Client: The target is a DUF4873 domain-containing protein from Nocardiaceae, possibly one domain of it, and the binder is an antibody Fv.
Target sequence: MTDFTDEHDEPTGYRGPAHVTVGQHPAVIVDVELSGNFEPISGRFVWRGRVRELTHALGGGVDVSAGTELAVATPDGSGVARVSGTDLWGSHMVDGVTRPPFPMRDDLENTDGLL
Starting binder, heavy (H:) and light (L:) chains: VH: QVQLQESGPGLVAPSQSLSITCTVSGFSSIFEYVNWVRQPPGKGLEWLGMIRTDGKTVYNSALKSRLSISKDNSKSQVFLKMNSLHTDDTARYYCARSETDGFEYWGQGTTVTVSS VL: DIVLTQSPASLSASVGETVTITCRASGNINGYSAWYQQKQGKSPQLLVYYLGNLFDGVPSRFSGSGSGTQYSLKINSLQPDDFGSYYCQHYYSTATFGGGTKLEIK

Predicted complex (target, then binder):
């Protein structure tokens, strides 16, 4: 698993295993790649990412289509995201709904209440 | 170390079919996505399609009717077949592997010339 | 299908200069973009993926940026080894490459 680079202005996010829950189904452990940034138009911190191999982890019969909400728990916290579609690899792309399941940088704390 | 090597016919006549084999070694077992990309002489890159770990395929919509991608996991090989060849299909054909994002590992490519 | 329009098609620059190559998508690709470098006679090499992340071993003078439909690759302080062709790509639901930018030494 490739970590975020240790460069100037490192992105806020999380890459690694997470417990993902869809509706009433038991949580599954899958890899996620989550990041956030300030969105100038809304003036808010927004987060998004992708959830790898979720259909495989859930098995058949679980609907994970656009609009489905996922509860995502990482070692750093929990949050809810909504599926926006699938990428080329079949991973579920997601947009954050609640506060992110990862800590925001100290430089962003002035906008913390709005995210 | 991940390595990919393409093996193809070199010269093929128009209207015939093209078959290229990509041999892949050094796999990470879970996230194996193999893509085909071609590049006509002096021109840009054109993505042809991908085969996912579970065997499902995605194709370039403009070429979909002529393409078939398959694999043989026991031999660590991925196959590209293209039917009804035209001289415009002359190109260097690459296989490329993706594990997380982008196409991280590329073969050296094999040149296919479609000519009488 | 999402189409990528890459500009400029060719660019001449000197060692030490800073250049920017742009890529416009016909629809929102949500940061699912990549940039490749290809030297003459060689296979393409991944430089940047998703939200401007540098691939392993890529020097920090390369940077990717963008959102929505507009994406850029910036190369600071050009080195002799940087001359070649550059391609943007999206991988939102299928994959499409931009038309390429040939970066030549002035």
């Amino acid at each position: 698993m490739t970590d975020f680079t240790d460069e100037h202005d490192e992105p806020t996010g999380y890459r690694g295993p997470a417990h993902v829950t869809v509706g009433q189904h038991p949580a599954v452990i899958v890899d996620v790649e989550l990041s956030g940034n300030f969105e100038p138009i809304s003036g808010r911190f927004v987060w998004r990412g992708r959830v790898r191999e979720l259909t495989h982890a859930l098995g058949g019969g679980v609907d994970v289509s656009a609009g489905t909400e996922l509860a995502v728990a990482t070692p750093d916290g929990s949050g809810v995201a909504r599926v926006s579609g699938t990428d080329l690899w079949g991973s579920h792309m997601v947009d954050g709904v609640t506060r992110p399941p990862f800590p925001m940088r100290d430089d962003l704390e002035n906008t913390d209440g709005l995210l | 170390q991940v390595q990919l090597q393409e093996s193809g016919p070199g010269l093929v006549a128009p209207s015939q079919s093209l078959s290229i084999t990509c041999t892949v070694s050094g796999f990470s077992s879970i996230f194996e996505y193999v893509n085909w990309v071609r590049q006509p002489p002096g021109k840009g890159l054109e993505w042809l399609g991908m085969i996912r770990t579970d065997g499902k395929t995605v194709y370039n919509s403009a070429l979909k009717s002529r393409l078939s991608i398959s694999k043989d996991n026991s031999k660590s090989q991925v196959f590209l077949k293209m039917n009804s060849l035209h001289t415009d299909d002359t190109a260097r054909y690459y296989c490329a592997r993706s594990e997380t994002d982008g196409f991280e590992y590329w073969g050296q490519g094999t040149t296919v010339t479609v000519s009488s | 299908d999402i189409v990528l329009t890459q500009s400029p098609a060719s660019l001449s620059a000197s060692v030490g200069e800073t250049v920017t190559i742009t890529c416009r998508a016909s629809g929102n690709i949500n940061g699912y973009s990549a940039w490749y470098q290809q030297k003459q006679g060689k296979s393409p090499q991944l430089l940047v993926y998703y939200l401007g992340n540098l691939f392993d071993g890529v020097p920090s003078r390369f940077s990717g940026s963008g959102s929505g439909t507009q994406y850029s690759l910036k190369i600071n302080s050009l080195q002799p080894d940087d001359f070649g062709s550059y391609y943007c790509q999206h991988y939102y639901s299928t994959a499409t490459f931009g038309g390429g930018t040939k970066l030549e030494i002035k």
Each change is judged by how a structure prediction model rates the interface, so structures and outcomes alike are computed, not measured. Binder residues carry a chain prefix, target residues carry none, and numbers simply count along each chain. The first candidate is H:S98T/L:L54T, in CDR-H3 and CDR-L2. What do the old residues touch, and how does the pair fare?

Consultant: The model cannot place the starting binder with confidence, so neither H:Ser98 nor L:Leu54 has a contact worth trusting. The pair ranks better than the start, and both substitutions are carried forward. H:Thr98 now rests against the target's Trp89, while L:Thr54 has no lasting contact with the target. Threonine's extra methyl group may give Trp89 a little more to lean on, but the two changes arrive together and neither can be credited alone.

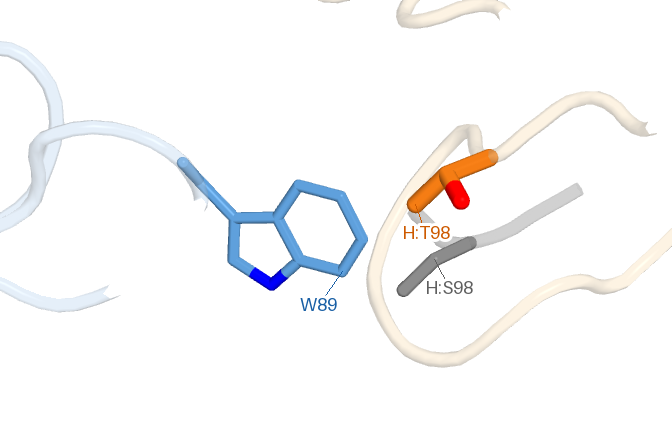
H:S98T in close-up, with the old side chain gray, the new one orange and the target's Trp89 blue. Dashes in these pictures mark polar contacts in a single prediction; a bond that most other predictions lack is treated as absent in the text.

Client: Next is L:S93D, in CDR-L3. L:Ser93 only grazes the target's Leu88. Does a negative charge there change anything?

Consultant: Hardly: the candidate comes out level with the template, which stays as it is. L:Asp93 makes the same light contact with Leu88. A charge has little to gain from a nonpolar leucine side chain, which probably explains the flat result.

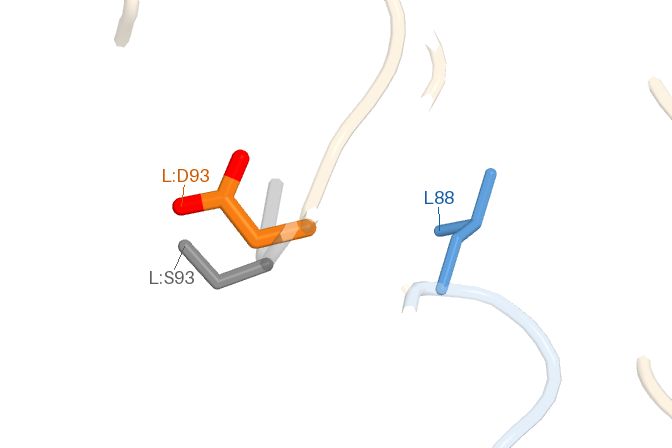
L:S93D in close-up beside the target's Leu88.

Client: And L:S93N at the same position, starting from the same slight touch on Leu88? Asparagine is polar but uncharged.

Consultant: Again there is no real difference in rank, and L:Ser93 is kept. L:Asn93 also just brushes Leu88. With serine, aspartate and asparagine all predicted to do about equally well, this side chain seems to sit at the margin of the interface.

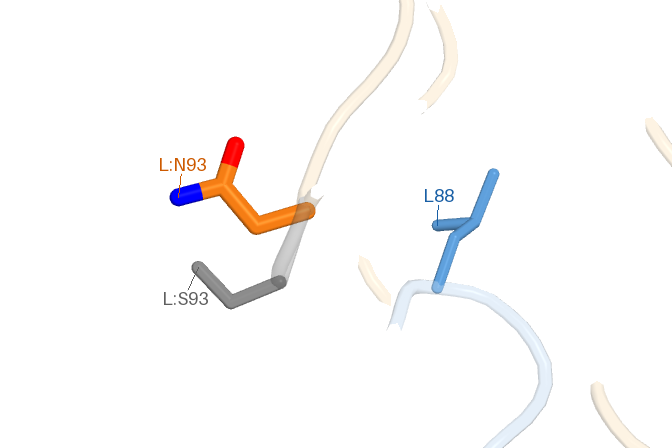
L:S93N in close-up beside the target's Leu88.

Client: Now two light-chain substitutions together, L:Y32H/L:N53R. In the template, L:Tyr32 in CDR-L1 lies against the target's Arg50, Asp87 and Met93 and hydrogen-bonds to Asp87. L:Asn53 in CDR-L2 has only a faint contact with Arg15. What happens?

Consultant: This candidate comes out far ahead in the prediction, and both substitutions join the template. L:His32 hydrogen-bonds to Arg50 and Asp87 and still lies against Asp87 and Met93. L:Arg53 forms a salt bridge with Glu33 and rests on Arg15, despite having the like charges of Arg15 and Arg50 nearby. Elsewhere, L:Leu51 meets Thr2, L:Tyr92 meets Asp87, and the backbones of L:Gly66 and Phe4 hydrogen-bond. The new pairing of opposite charges at Glu33 is a plausible contributor, but the joint test cannot separate it from the histidine.

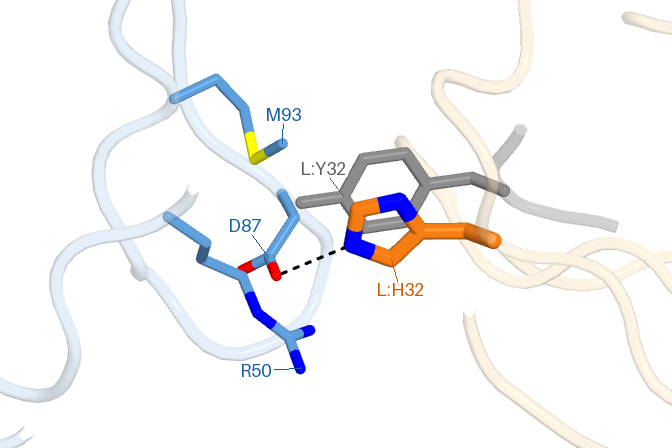
L:Y32H in close-up, with the target's Arg50, Asp87 and Met93.

Client: Back to CDR-H3 with H:T98I. H:Thr98 rests on Trp89, and isoleucine is greasier. Is that an advantage against a tryptophan?

Consultant: Not here. The candidate ranks worse, so H:Thr98 stays. H:Ile98 still rests on Trp89, and the listed contacts do not explain the drop.

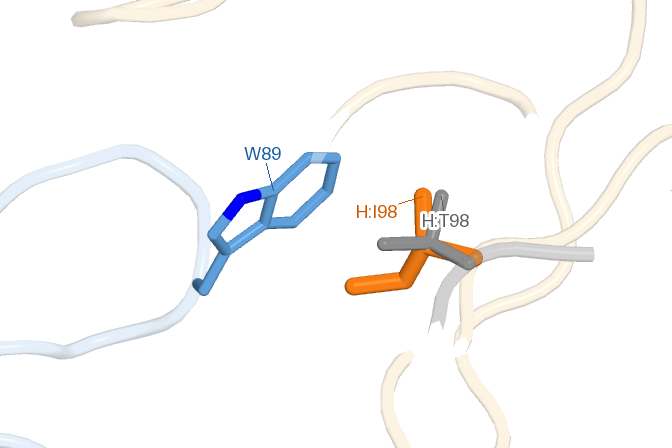
H:T98I in close-up against the target's Trp89.

Client: Then L:H32L, which replaces the histidine just brought in. That side chain hydrogen-bonds to Arg50 and Asp87 and touches Asp87 and Met93. Leucine can keep the touching but not the hydrogen bonds. How does it rank?

Consultant: It ranks better, and L:Leu32 enters the template. The leucine keeps its contact with Asp87 and Met93 as the whole predicted pose shifts. H:Phe103 now reaches Leu88, L:Tyr50 reaches Met93, and L:Tyr91 and Leu88 hydrogen-bond backbone to backbone. In exchange, H:Asp101 gives up a salt bridge with Arg52, and L:Leu51 leaves Thr2 and Phe4. A nonpolar side chain may suit Met93 better than a polar one, though the shift in pose means the gain need not come from that contact alone.

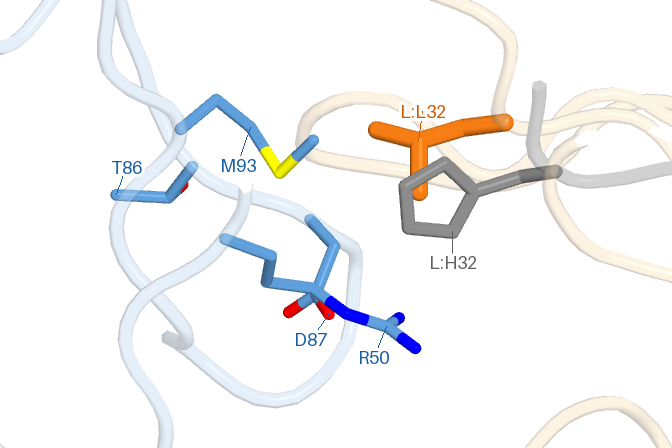
L:H32L in close-up, with the target's Arg50, Thr86, Asp87 and Met93.

Client: Since the pose has moved, H:T98I gets a second look. H:Thr98 still rests on Trp89. Does the answer change?

Consultant: It does: this time the candidate is on a par with the template, which is left unchanged. H:Ile98 keeps the Trp89 contact, while H:Tyr33 loses a hydrogen bond to Glu53 and L:Tyr91 loses its side-chain contact with Leu88. Why those losses cost so little is not clear from the contacts. The penalty for isoleucine appears to depend on the rest of the interface.

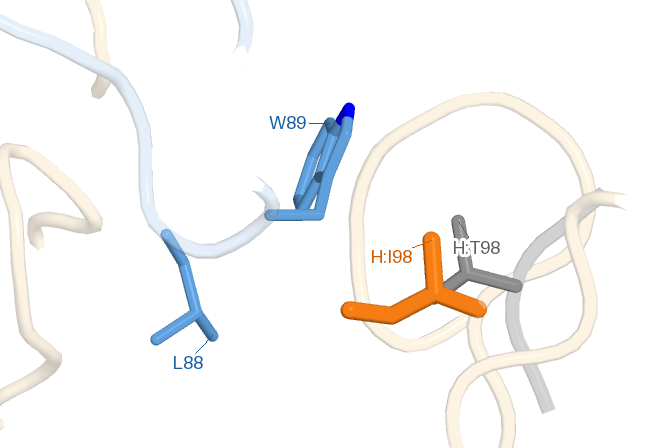
H:T98I in close-up on the later template, with the target's Leu88 and Trp89.

Client: Next, H:D101Y/L:Y92L, one substitution in each CDR3. H:Asp101 forms a salt bridge with Arg50, though Glu33 is a like charge close by. L:Tyr92 hydrogen-bonds to the backbone of Ser84 and lies against Gly85, Thr86 and Met93. Can both be replaced?

Consultant: The pair falls far behind in the prediction, and the template stands. The model no longer settles on a trustworthy placement, so there are no new contacts to read. Tyrosine lacks the negative charge that pairs with Arg50, and leucine cannot make the tyrosine's side-chain hydrogen bond; either loss, or both, could be responsible.

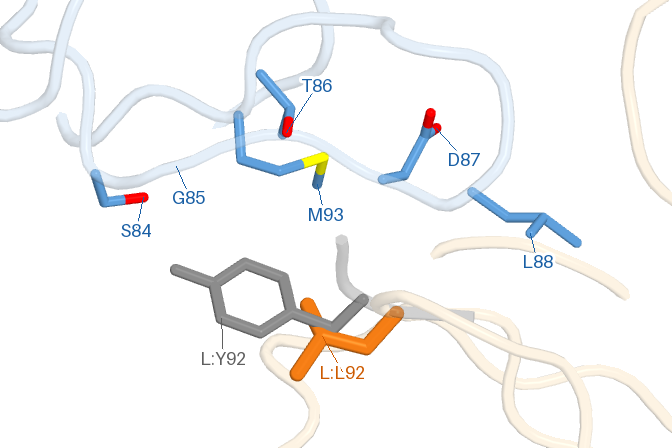
L:Y92L in close-up, with the target's Ser84, Gly85, Thr86, Asp87, Leu88 and Met93.

Client: What about L:Y91I/L:Y92L, which removes two neighboring tyrosines from CDR-L3? L:Tyr91 lies against Leu88 and Trp89 and bonds to Leu88 through its backbone. L:Tyr92 has the contacts just described.

Consultant: This one also ranks far worse, and both tyrosines are kept. Once more the predicted placement is too uncertain to interpret. Two aromatic rings and a side-chain hydrogen bond disappear together, a likely cause, but the test does not show which tyrosine matters more.

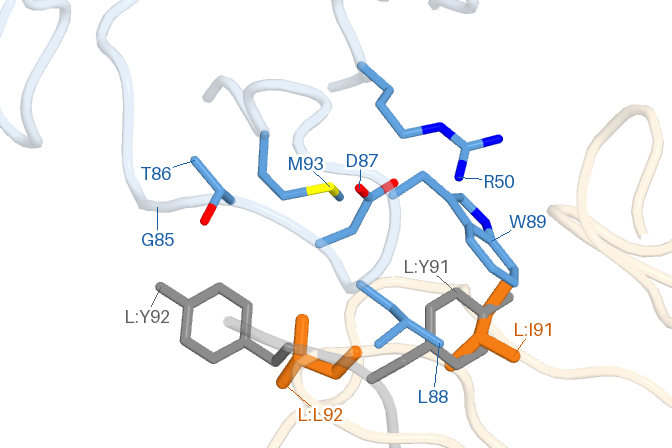
L:Y91I/L:Y92L in close-up, with the target's Arg50, Gly85, Thr86, Asp87, Leu88, Trp89 and Met93.

Client: Then H:Y33L/L:L32M. H:Tyr33, in CDR-H1, hydrogen-bonds to Glu53 and lies on Trp89. L:Leu32 touches Asp87 and Met93. Both replacements are nonpolar.

Consultant: The candidate ranks far worse, so neither is adopted. H:Leu33 still covers Trp89 but has lost the bond to Glu53, and L:Met32 touches Arg50 as well as Asp87 and Met93. H:Asp101 gains a salt bridge with Arg52, yet H:Phe103 leaves Leu88, L:Tyr50 leaves Met93, and L:Arg53 no longer sits near Arg50. Leucine has no polar group to offer Glu53, which may be part of the cost, but the methionine cannot be cleared.

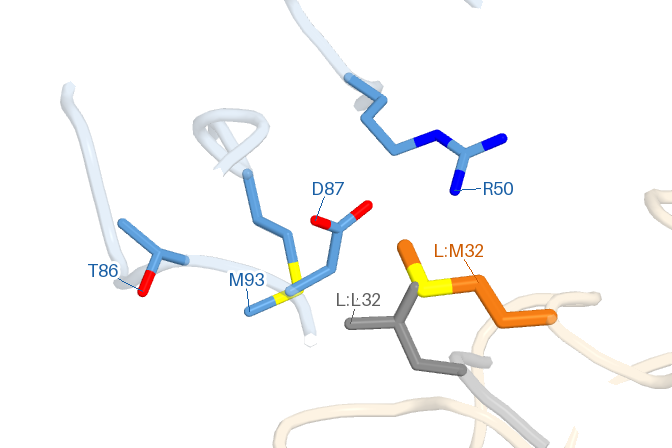
L:L32M in close-up, with the target's Arg50, Thr86, Asp87 and Met93.

Client: The same two positions again, now as H:Y33E/L:L32Y. The template contacts are unchanged: H:Tyr33 with Glu53 and Trp89, L:Leu32 with Asp87 and Met93.

Consultant: It comes out far behind, and the template holds. The model finds no placement it trusts. A glutamate at H:33 would bring negative charge toward Glu53, a probable source of repulsion, though the tyrosine at L:32 changes at the same time and may share the blame.

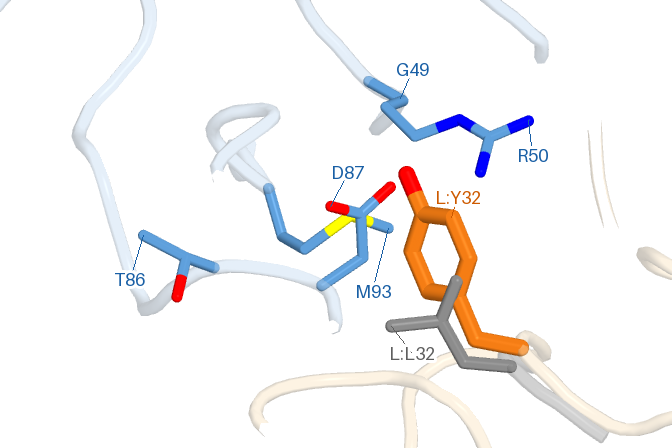
L:L32Y in close-up, laid onto the earlier design's pose, with the target's Gly49, Arg50, Thr86, Asp87 and Met93.

Client: In CDR-H2, H:R52Y. H:Arg52 forms a salt bridge with Glu53. Is that charge pair essential?

Consultant: Apparently not: the candidate scarcely differs in rank, and H:Arg52 remains. H:Tyr52 hydrogen-bonds to the backbone of Leu88 and lies against Trp89, while H:Val58 loses its contact with Leu88. The tyrosine's new contacts probably offset the lost salt bridge.

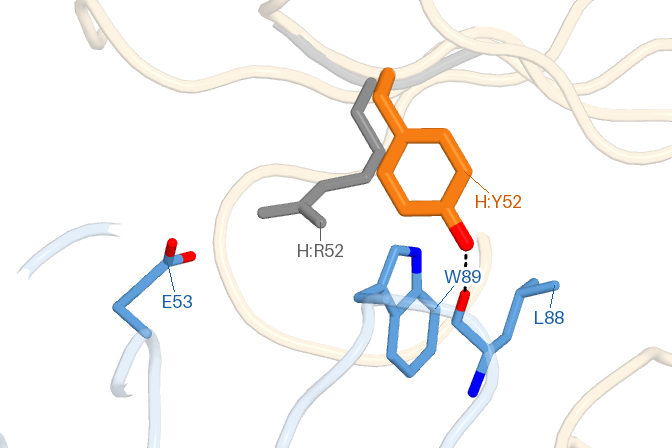
H:R52Y in close-up, with the target's Glu53, Leu88 and Trp89.

Client: Now H:F31S/L:Y50V. H:Phe31, in CDR-H1, lies against Glu53. L:Tyr50, in CDR-L2, lies against Glu33, Arg50 and Met93. Both become much smaller.

Consultant: The pair ranks far worse and is not taken up. H:Ser31 has only a trace of contact with Glu53, and L:Val50 has none that lasts. H:Phe103 leaves Leu88, and L:Arg53 loses its salt bridge with Glu33 and its place near Arg50. H:Asp101 pairs with Arg52 but also comes close to the like charge of Asp87, and L:Tyr92 gains a backbone-to-backbone hydrogen bond with Leu88. The lost bulk may leave the surface poorly covered, but this pair does not say at which position.

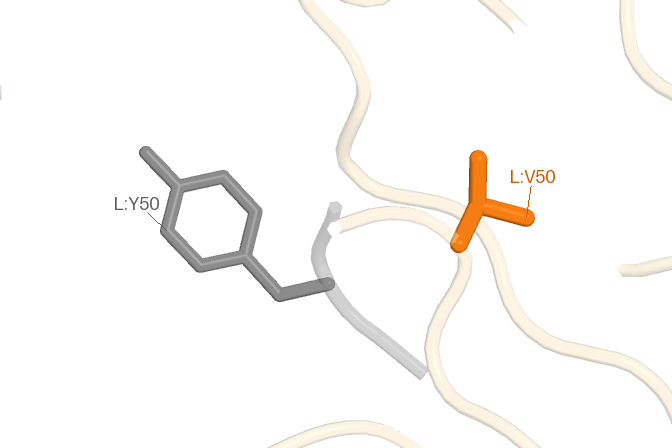
L:Y50V in close-up, with the old binder laid onto the new pose and no target residue close enough to be drawn.

Client: L:Y50L tests that light-chain position alone. The tyrosine's contacts are still Glu33, Arg50 and Met93. Is leucine enough?

Consultant: No, it comes out far behind by itself, and L:Tyr50 stays. L:Leu50 has only marginal contact with Glu33 and Arg50. L:Arg53 again loses its salt bridge with Glu33 and its closeness to Arg50, while H:Asp101 gains one with Arg52. Leucine lacks the tyrosine's aromatic ring and hydroxyl, and that is the likely reason it cannot stand in.

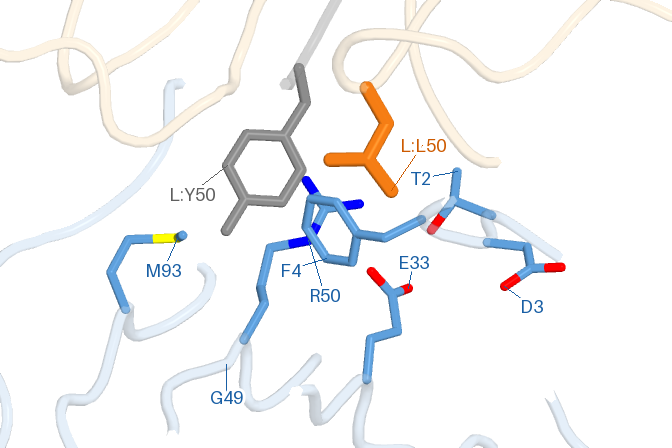
L:Y50L in close-up, with the target's Thr2, Asp3, Phe4, Glu33, Gly49, Arg50 and Met93.

Client: And H:G102W, in CDR-H3? H:Gly102 has only a slight contact with Trp89, so a large aromatic might add to it.

Consultant: The candidate ranks far worse, and the glycine is kept. No reliable placement remains. The likeliest reason is size: tryptophan is very bulky where the template has no side chain at all.

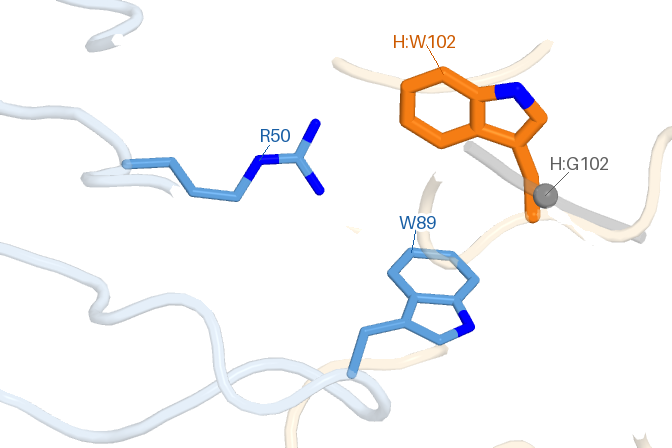
H:G102W in close-up, laid onto the earlier design's pose, with the target's Arg50 and Trp89.

Client: Which design is the overall best, then?

Consultant: The template as it now stands, which ranks far better than the start. It carries H:S98T, L:Y32L, L:N53R and L:L54T.
Final binder, heavy and light chains: VH: QVQLQESGPGLVAPSQSLSITCTVSGFSSIFEYVNWVRQPPGKGLEWLGMIRTDGKTVYNSALKSRLSISKDNSKSQVFLKMNSLHTDDTARYYCARTETDGFEYWGQGTTVTVSS VL: DIVLTQSPASLSASVGETVTITCRASGNINGLSAWYQQKQGKSPQLLVYYLGRTFDGVPSRFSGSGSGTQYSLKINSLQPDDFGSYYCQHYYSTATFGGGTKLEIK

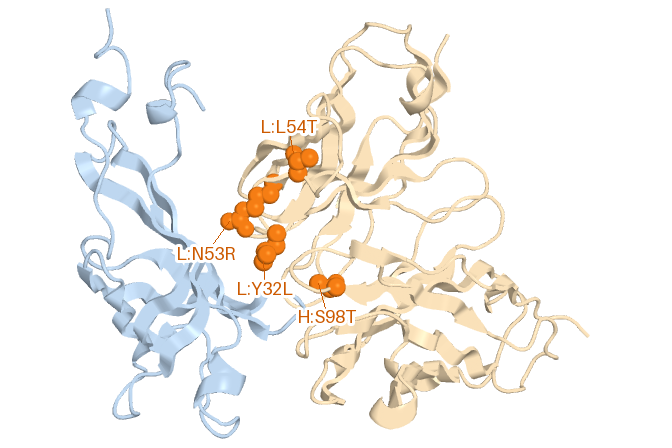
The whole final complex, with the target pale blue, the binder pale orange and the side chains that differ from the start shown as orange spheres.

Client: What does this target want from a binder?

Consultant: The predictions favor aromatic side chains around Leu88 and Trp89, supplied by H:Tyr33, H:Phe103 and L:Tyr91, with H:Trp47, H:Met50 and H:Val58 also covering Leu88. L:Tyr50 is the best supported single position: leucine alone there is costly. L:Tyr92 probably matters too, but it was only replaced alongside other residues.

At L:32, leucine beside Met93 is favored over histidine; methionine and tyrosine were tried there only with changes at H:Tyr33, so they remain unresolved. Charges should be matched: L:Arg53 to Glu33, H:Asp101 to Arg50. Neither pairing has been tested in isolation. H:Arg52 pairs with Glu53, but tyrosine is predicted to serve about as well.

H:98 suits threonine, with isoleucine no better in either setting, and L:93 is tolerant. What to avoid is bulk at H:Gly102, shrinking L:Tyr50 and, more tentatively, a negative charge at H:33 facing Glu53.